User: What is the target?

Expert: It is a YbjN domain-containing protein from Actinomycetota, and the sequence in question may be just one domain of it.

User: Here it is, with an 80-residue minibinder.

Target: MFVSSQPPSSPGDLARLEALIEAFFVRQLEENEVVKALDHGEAGQRRWYLRLAGEAKATFTIWFTLGQRTLSYETYVIPAPEENHQVFYEQLLRRNLKLYGAHFAIGAEDAVFLVGQLANDDIDEVELDRVVGSIYVYVEQFFVPAMRVGFASRFS

Starting binder: MKKNIIEILEEMLEKIKKEKKSVEKKDNSKLKEQADLLFIQLLSFLNSVKGKKYDPDEEEKILAYLEEDLDALIKKVKKN

The two are predicted to dock like this:
Amino acid sequence: MFVSSQPPSSPGDLARLEALIEAFFVRQLEENEVVKALDHGEAGQRRWYLRLAGEAKATFTIWFTLGQRTLSYETYVIPAPEENHQVFYEQLLRRNLKLYGAHFAIGAEDAVFLVGQLANDDIDEVELDRVVGSIYVYVEQFFVPAMRVGFASRFS
Amino acid sequence: MKKNIIEILEEMLEKIKKEKKSVEKKDNSKLKEQADLLFIQLLSFLNSVKGKKYDPDEEEKILAYLEEDLDALIKKVKKN
């Protein structure tokens, strides 16, 4: 049974969350060596672009959007595969069973993204740190193996 | 005024090809792999755009990600 009495965040709550998220990302840029840039969407969008540098995938950007009930986040991982489609997608679906807070999905241009969301009531510095860290680890762990499956002919 | 996506991707491919040549002269296998993987991503995306009709907004989203990736790689190669 759904709890139908969960309202969206008030404008005051959204302003507090926006400030908390902004302060966290600014600190990430200052203190986290893998975080290289922070950019913003248009005024009123409550949108952040956090750019990370990895060892396997040289760079990737997480898009964050604070909505009325959830903070949504996504990152582009790899393009649509050129071959081995069945194995490629099956492996990603099986890997989803072991992920927390973000999952592989087909998005724009049939590309593979990692996507997720965090309820506004759960937003704090600990959860934001976990989201950024989790996405970093998942991209770093799975980017190269997925590229080798979906683009195998380009490696030979 | 606005370059089409194919022209932009072809320019990006020329840039990554130059970076791959520069990296070949370095003793840095990780950097070589990073450059090779980005080249594959750029080439694959270019071929996909040429072969399919996609929503221009979706194409621009992926292009934005790849432009940032390329710029970051160029800077990394210069540092090493």

What is the site like?

Expert: The binder's second helix lies against a helical stretch of the target carrying Phe143, Met147, Phe151 and Phe155. Its third helix crosses strands bearing Trp63, Tyr76 and Phe113. Nearby target loops present Glu55, Lys57 and Glu109. All structures and binding outcomes here are computed predictions, not measurements.

Mutated residues always belong to the binder, and their contact partners to the target. Each variant is built on and compared with the current lead, initially the starting binder.

User: What happens with Y54E and E58K together?

Expert: Tyr54 rests against Glu109. Glu58 touches Ala108 and Glu109, hydrogen bonding to the latter's backbone despite their like charges. Computed binding is about unchanged, so the starting binder stays. Lys58 keeps only Ala108, while Glu54 puts a new negative charge beside Glu109. One repulsion may simply replace another.

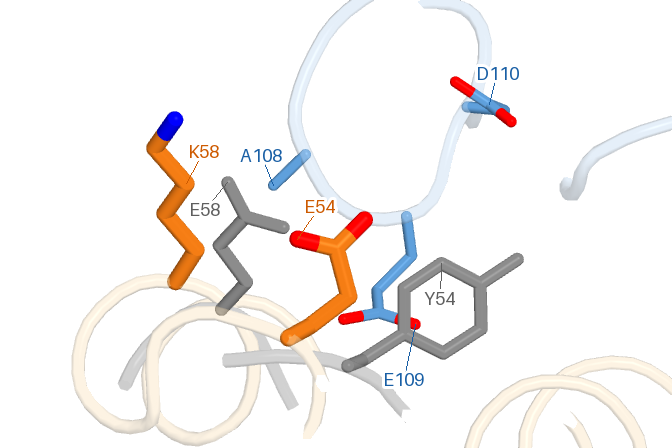
Y54E and E58K near target Ala108, Glu109 and Asp110, with old side chains in gray, new ones in orange and target residues in blue. Throughout, dashed lines are the polar contacts of just the one model drawn; the discussion ignores those that don't recur across predictions.

User: And E58Y alone?

Expert: This replaces the same glutamate, beside Ala108 and Glu109. The variant ranks lower and is dropped. It has no reliable predicted placement, so its contacts are unknown. A bulky ring may suit this spot less than a flexible chain does.

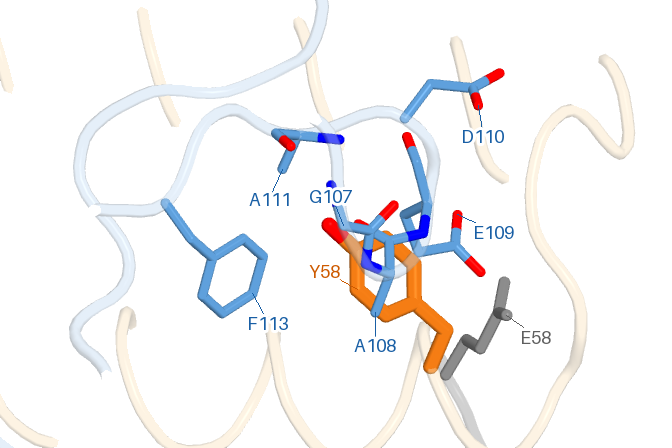
E58Y overlaid on the earlier pose, near target Ala108, Glu109 and Phe113.

User: How about L43A, E58L and Y65W?

Expert: Besides Glu58, these replace Leu43, which touches Arg154, and Tyr65, which lies against Thr61, Trp63, Tyr76 and Phe113 and hydrogen bonds to Trp63. Computed binding goes down sharply, and the set is discarded. The binder's position becomes uncertain, and no single mutation can be blamed.

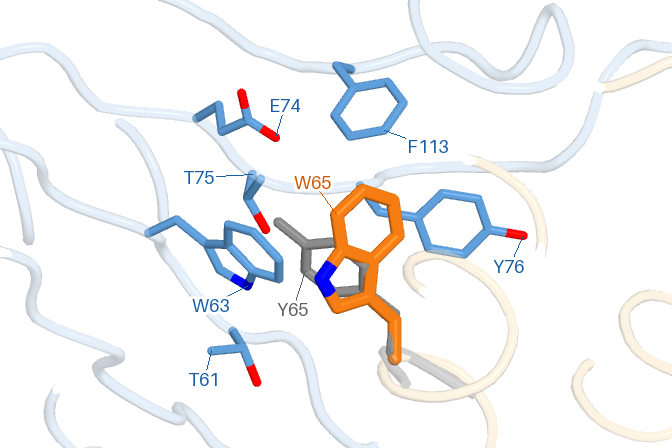
Y65W overlaid on the earlier pose, near target Thr61, Trp63, Tyr76 and Phe113.

User: What does I40Y do?

Expert: Ile40 nestles among Met147, Phe151, Arg154 and Phe155. With tyrosine there, the design ranks lower, so isoleucine stays. No dependable complex emerges. This mostly nonpolar patch probably has trouble accommodating a longer ring with a polar tip.

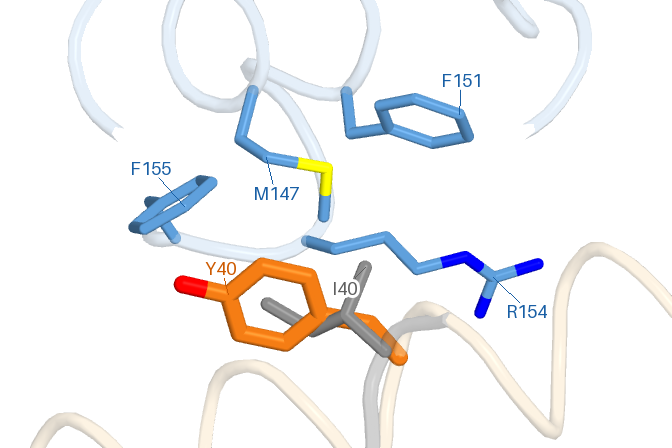
I40Y overlaid on the earlier pose, near target Met147, Phe151, Arg154 and Phe155.

User: What about I62W?

Expert: Ile62 sits against Tyr76, Glu109 and Phe113. Computed binding goes down steeply, and the mutation is left behind. The prediction cannot settle on an arrangement, plausibly because tryptophan needs more room than the target's two rings leave.

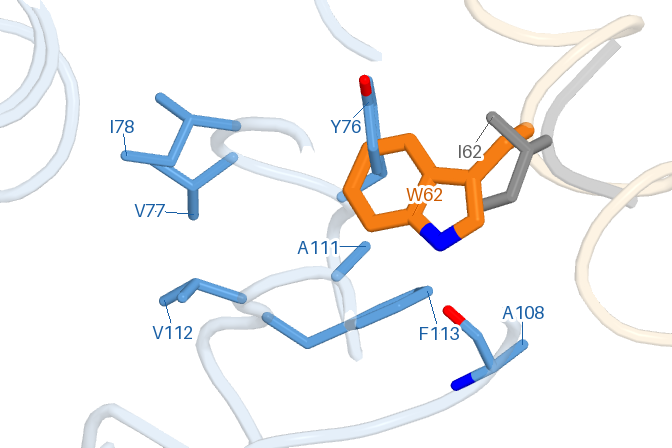
I62W overlaid on the earlier pose, near target Tyr76, Ala108 and Phe113.

User: And I62Y?

Expert: The same isoleucine, next to Tyr76 and Phe113, gives way to a smaller ring than tryptophan's. This variant also ranks far lower and is dropped, again without a trustworthy placement. Together, the two suggest a space too tight for aromatic side chains.

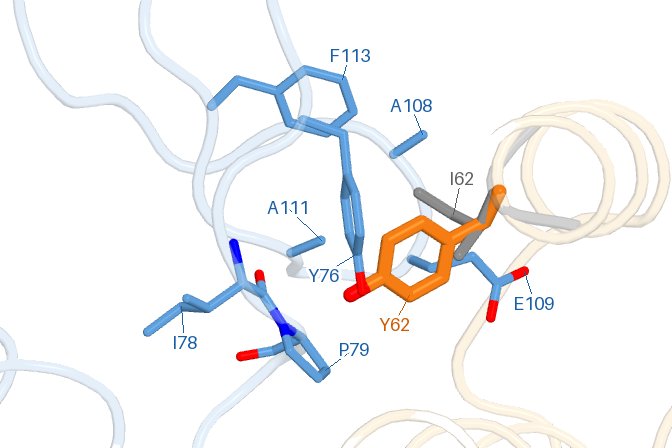
I62Y overlaid on the earlier pose, near target Tyr76, Glu109 and Phe113.

User: How does K30M fare?

Expert: Lys30 lies along Glu55 and forms a salt bridge with it. Computed binding goes up, making this the current lead. Met30 keeps the contact without the charge pairing. Exposed salt bridges often contribute little because water competes for both charges, but the contacts alone do not explain the gain.

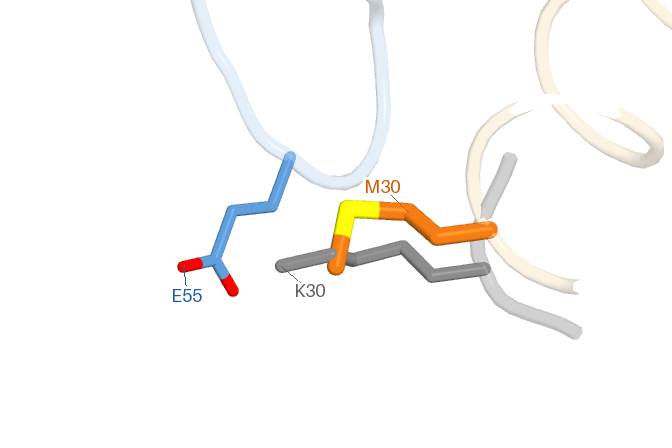
K30M beside target Glu55.

User: What comes of L73I?

Expert: Leu73, on the third helix, has no consistent contact with the target. The variant ranks lower, so leucine remains. Ile73 reaches Ala58, while the binder's Tyr65 loses a contact with Thr75. Isoleucine branches close to the backbone and may nudge the helix, offsetting its new contact.

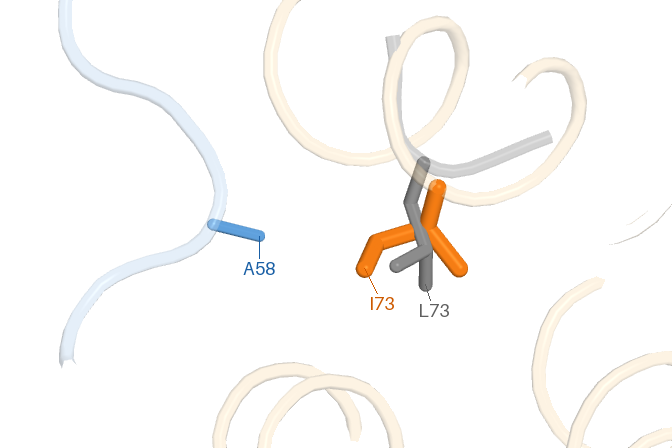
L73I beside target Ala58.

User: And L73A?

Expert: This shortens that same leucine, which makes no regular target contact. Computed binding goes down, and the current lead holds. Ala73 has no steady partner either, yet the binder sits differently on the target. Both results suggest that Leu73 supports the interface indirectly, perhaps by bracing the binder's helices.

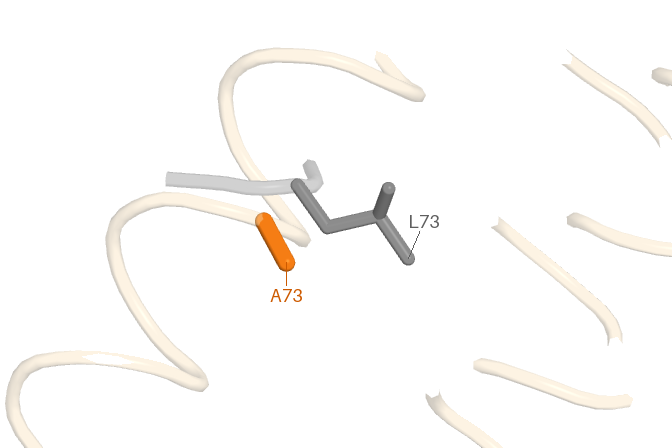
L73A with the old binder overlaid on the new pose and no target residue close enough to draw.

User: What if L37Y is paired with K61Y?

Expert: Leu37 fits against Phe143, Met147 and Phe155. Lys61 touches Trp63 and forms a salt bridge with Glu74. The pair ranks lower and is not kept. With the binding mode unresolved, crowding at position 37 is one possible cause, but the two effects cannot be separated.

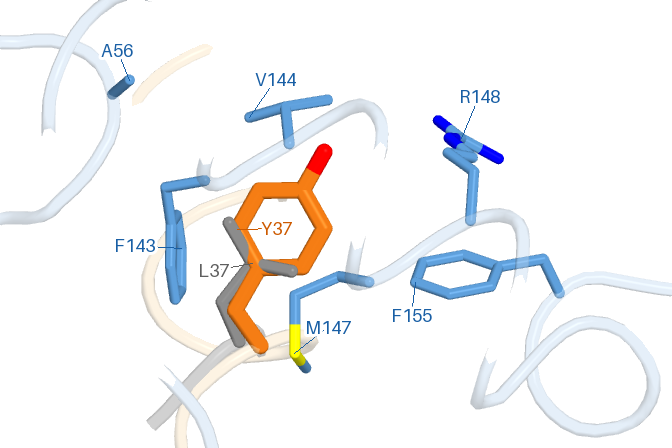
L37Y near target Phe143, Met147 and Phe155.

User: How do I40T and Y54D do?

Expert: Ile40 occupies the patch around Met147 and Phe151. In the current lead, Tyr54 touches Glu109 and Asp110 and hydrogen bonds to the latter. A large drop in computed binding rules the pair out. No clear placement is found. Threonine may cover the nonpolar patch poorly, and aspartate may be repelled by the two acids; either or both could be responsible.

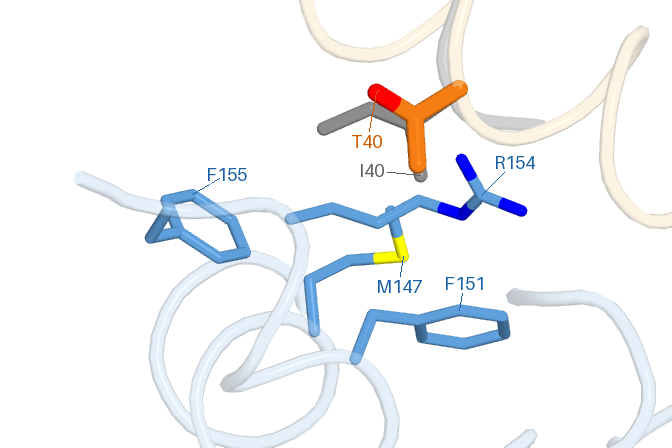
I40T overlaid on the earlier pose, near target Met147, Phe151, Arg154 and Phe155.

User: What about Q41M with S48R?

Expert: Gln41 contacts Pro79, Phe143 and Met147, while Ser48 only grazes Glu109. This variant ranks far higher and becomes the current lead. Met41 keeps glutamine's partners and adds Lys57 and Tyr76. Arg48 forms salt bridges with Glu109 and Asp110 and hydrogen bonds to the Glu109 backbone. Meanwhile, the binder's Lys52 loses its salt bridge to Asp110, and its Tyr54 loses its hold on both acids.

Each mutation makes chemical sense: a flexible nonpolar chain enters a largely nonpolar hollow, and a long positive one reaches an acidic spot. Their shares of the gain are unknown.

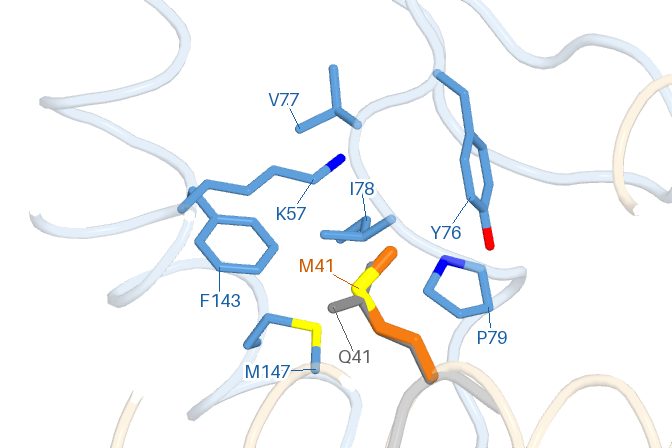
Q41M near target Lys57, Tyr76, Pro79, Phe143 and Met147.

User: And the combination of L37Y, I62V and D69E?

Expert: Leu37 meets Phe143, Met147 and Phe155, and Ile62 now meets Tyr76, Ala108, Glu109 and Phe113. Asp69 just brushes Lys57, Thr59 and Phe60. Computed binding goes down heavily, so the set is rejected. The complex is too uncertain to read. Two nonpolar anchors change size at once, which could be the cause, though neither change is isolated.

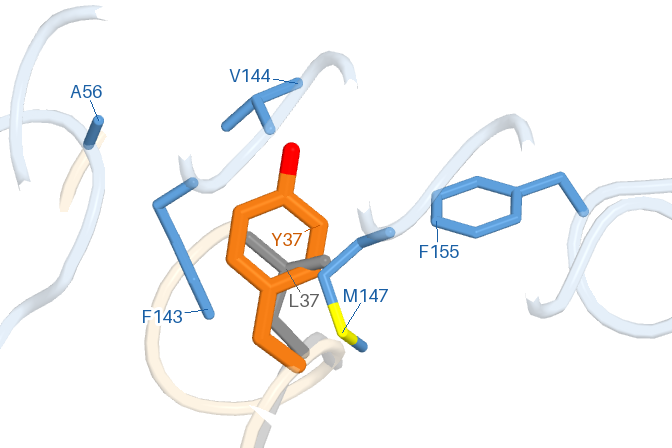
L37Y overlaid on the earlier pose, near target Phe143, Met147 and Phe155.

User: What does D69E do by itself?

Expert: Asp69 is only marginally in reach of Lys57, Thr59 and Phe60. The variant ranks higher and takes over as the current lead. Glu69 forms a salt bridge with Lys57 and leans on Thr59, so one extra carbon apparently brings the charge within range. The preceding loss therefore probably comes from L37Y, I62V or both.

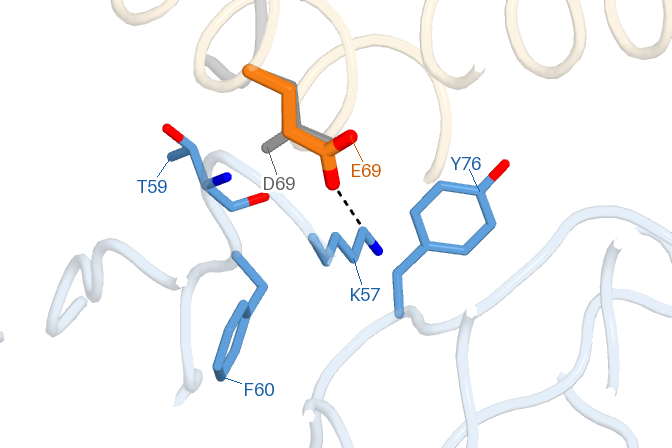
D69E near target Lys57, Thr59, Phe60 and Tyr76.

User: How about M41Y?

Expert: Met41 is surrounded by Lys57, Tyr76, Pro79, Phe143 and Met147. Computed binding goes down by a wide margin, and methionine stays. The variant cannot be placed with confidence. Glutamine and methionine are both slim and flexible, so the hollow probably accepts that shape better than a rigid ring.

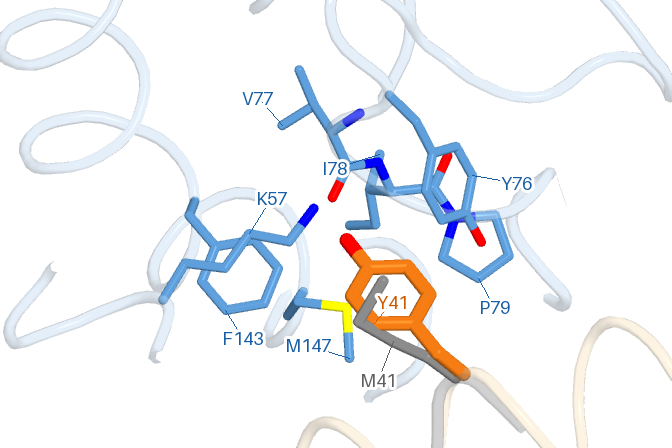
M41Y overlaid on the earlier pose, near target Tyr76, Pro79, Phe143 and Met147.

User: What happens with Y65I?

Expert: Tyr65 at this stage touches Thr61, Trp63, Thr75, Tyr76 and Phe113 and hydrogen bonds to Glu74. Computed binding goes up, and isoleucine joins the current lead. Ile65 touches only Trp63 and Tyr76, but the binder's Glu68 gains contact with Arg51 and a hydrogen bond to Thr61. The binder's Lys75 also no longer sits close to the like-charged Arg51. A smaller side chain may let the helix settle better against the strands.

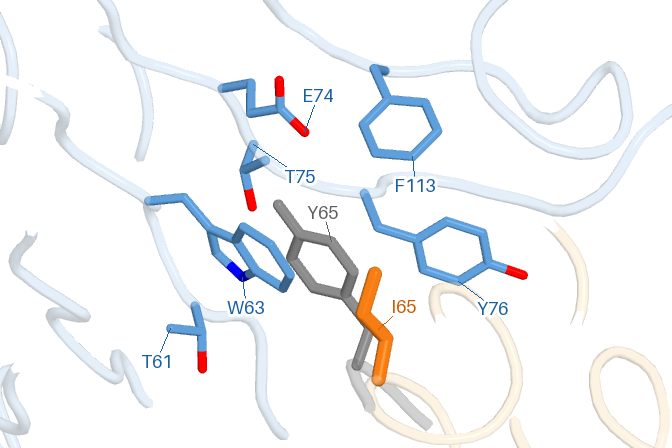
Y65I near target Thr61, Trp63, Glu74, Tyr76 and Phe113.

User: And F45Q, E59M and K61F together?

Expert: Phe45 and Glu59 both touch Glu109, the latter bringing like charges together. Lys61 lies against Trp63 and Phe113, with a salt bridge to Glu74. The trio ranks higher and is carried forward. Gln45 only skims Pro79, Met59 keeps the Glu109 contact without the repulsion, and Phe61 meets Trp63, Ala108 and Phe113. The binder's Asp55 gains a backbone hydrogen bond to Glu109, while its Ser44 loses a hydrogen bond to Glu82 and its Ile62 loses touch with Glu109.

Charge relief and aromatic packing are both plausible causes, but neither is isolated. The result also cautions against blaming the ring in K61Y for that earlier pair's loss.

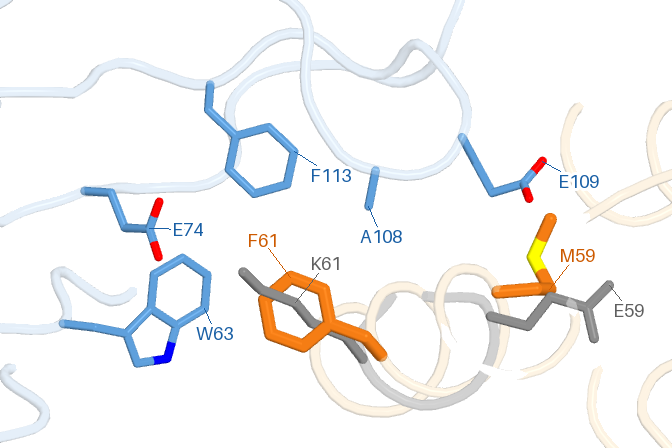
K61F and E59M near target Trp63, Glu74, Ala108, Glu109 and Phe113.

User: How does E58Y behave in this background?

Expert: Glu58 still touches Ala108 and Glu109 and hydrogen bonds to the Glu109 backbone. As before, the variant ranks lower, so glutamate stays. This time the contacts are readable: Tyr58 meets Ala108, Glu109 and Phe113 but lacks the hydrogen bond. The binder's Phe61 loses Ala108 and Phe113 and meets Tyr49 instead, and its Met59 loses Glu109. New contacts from the binder's Met41 to Lys57 and Ser44 to Glu82 apparently do not compensate. The ring seems to compete with its neighbours for the same surface.

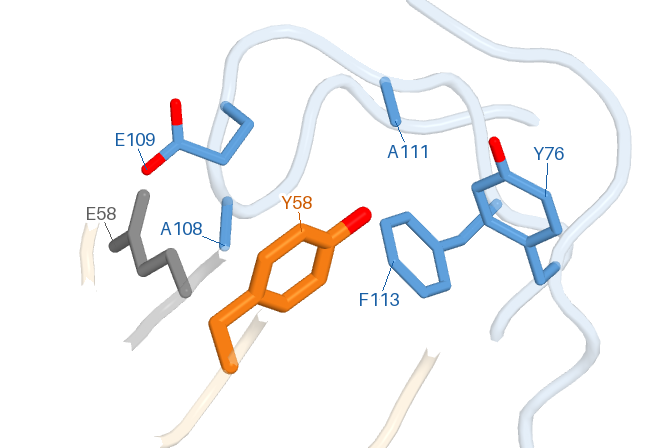
E58Y near target Tyr76, Ala108, Glu109 and Phe113.

User: Which design is best overall?

Expert: The current lead, carrying K30M, Q41M, F45Q, S48R, E59M, K61F, Y65I and D69E. It ranks far higher than the starting binder, and its interface is predicted with confidence.

Final binder: MKKNIIEILEEMLEKIKKEKKSVEKKDNSMLKEQADLLFIMLLSQLNRVKGKKYDPDEMEFILAILEEELDALIKKVKKN

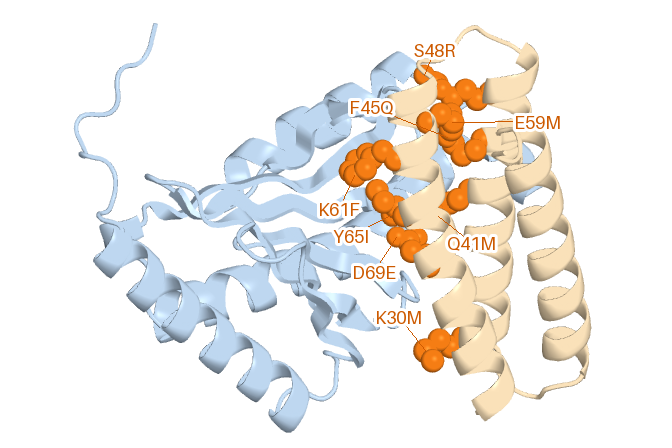
The final complex, with the target in pale blue, the binder in pale orange and side chains that differ from the start as orange spheres.

User: So what does this target want from a binder?

Expert: The predictions favor medium-sized nonpolar side chains at the centre. The binder's Leu37, Ile40 and Met41 cover the target's patch around Phe143, Met147 and Phe155. Its Ile62, Ile65 and Leu66 gather on Tyr76, while its Phe61 lies against Trp63 and Phe113.

Around that centre, they favor charges long enough to reach a partner: the binder's Glu69 for Lys57, and its Arg48 for Glu109 and Asp110. Methionine at binder position 30 ranks above lysine, and one at 59 avoids a repulsion with Glu109. Support for the choices at 48, 59 and 61 comes only from combined mutations.

They disfavor aromatic rings at binder positions 40, 41, 58 and 62, and possibly 37, as well as isoleucine or alanine in place of Leu73. On this target, a side chain that fits its space and leaves its neighbours well seated tends to rank above one that merely touches more.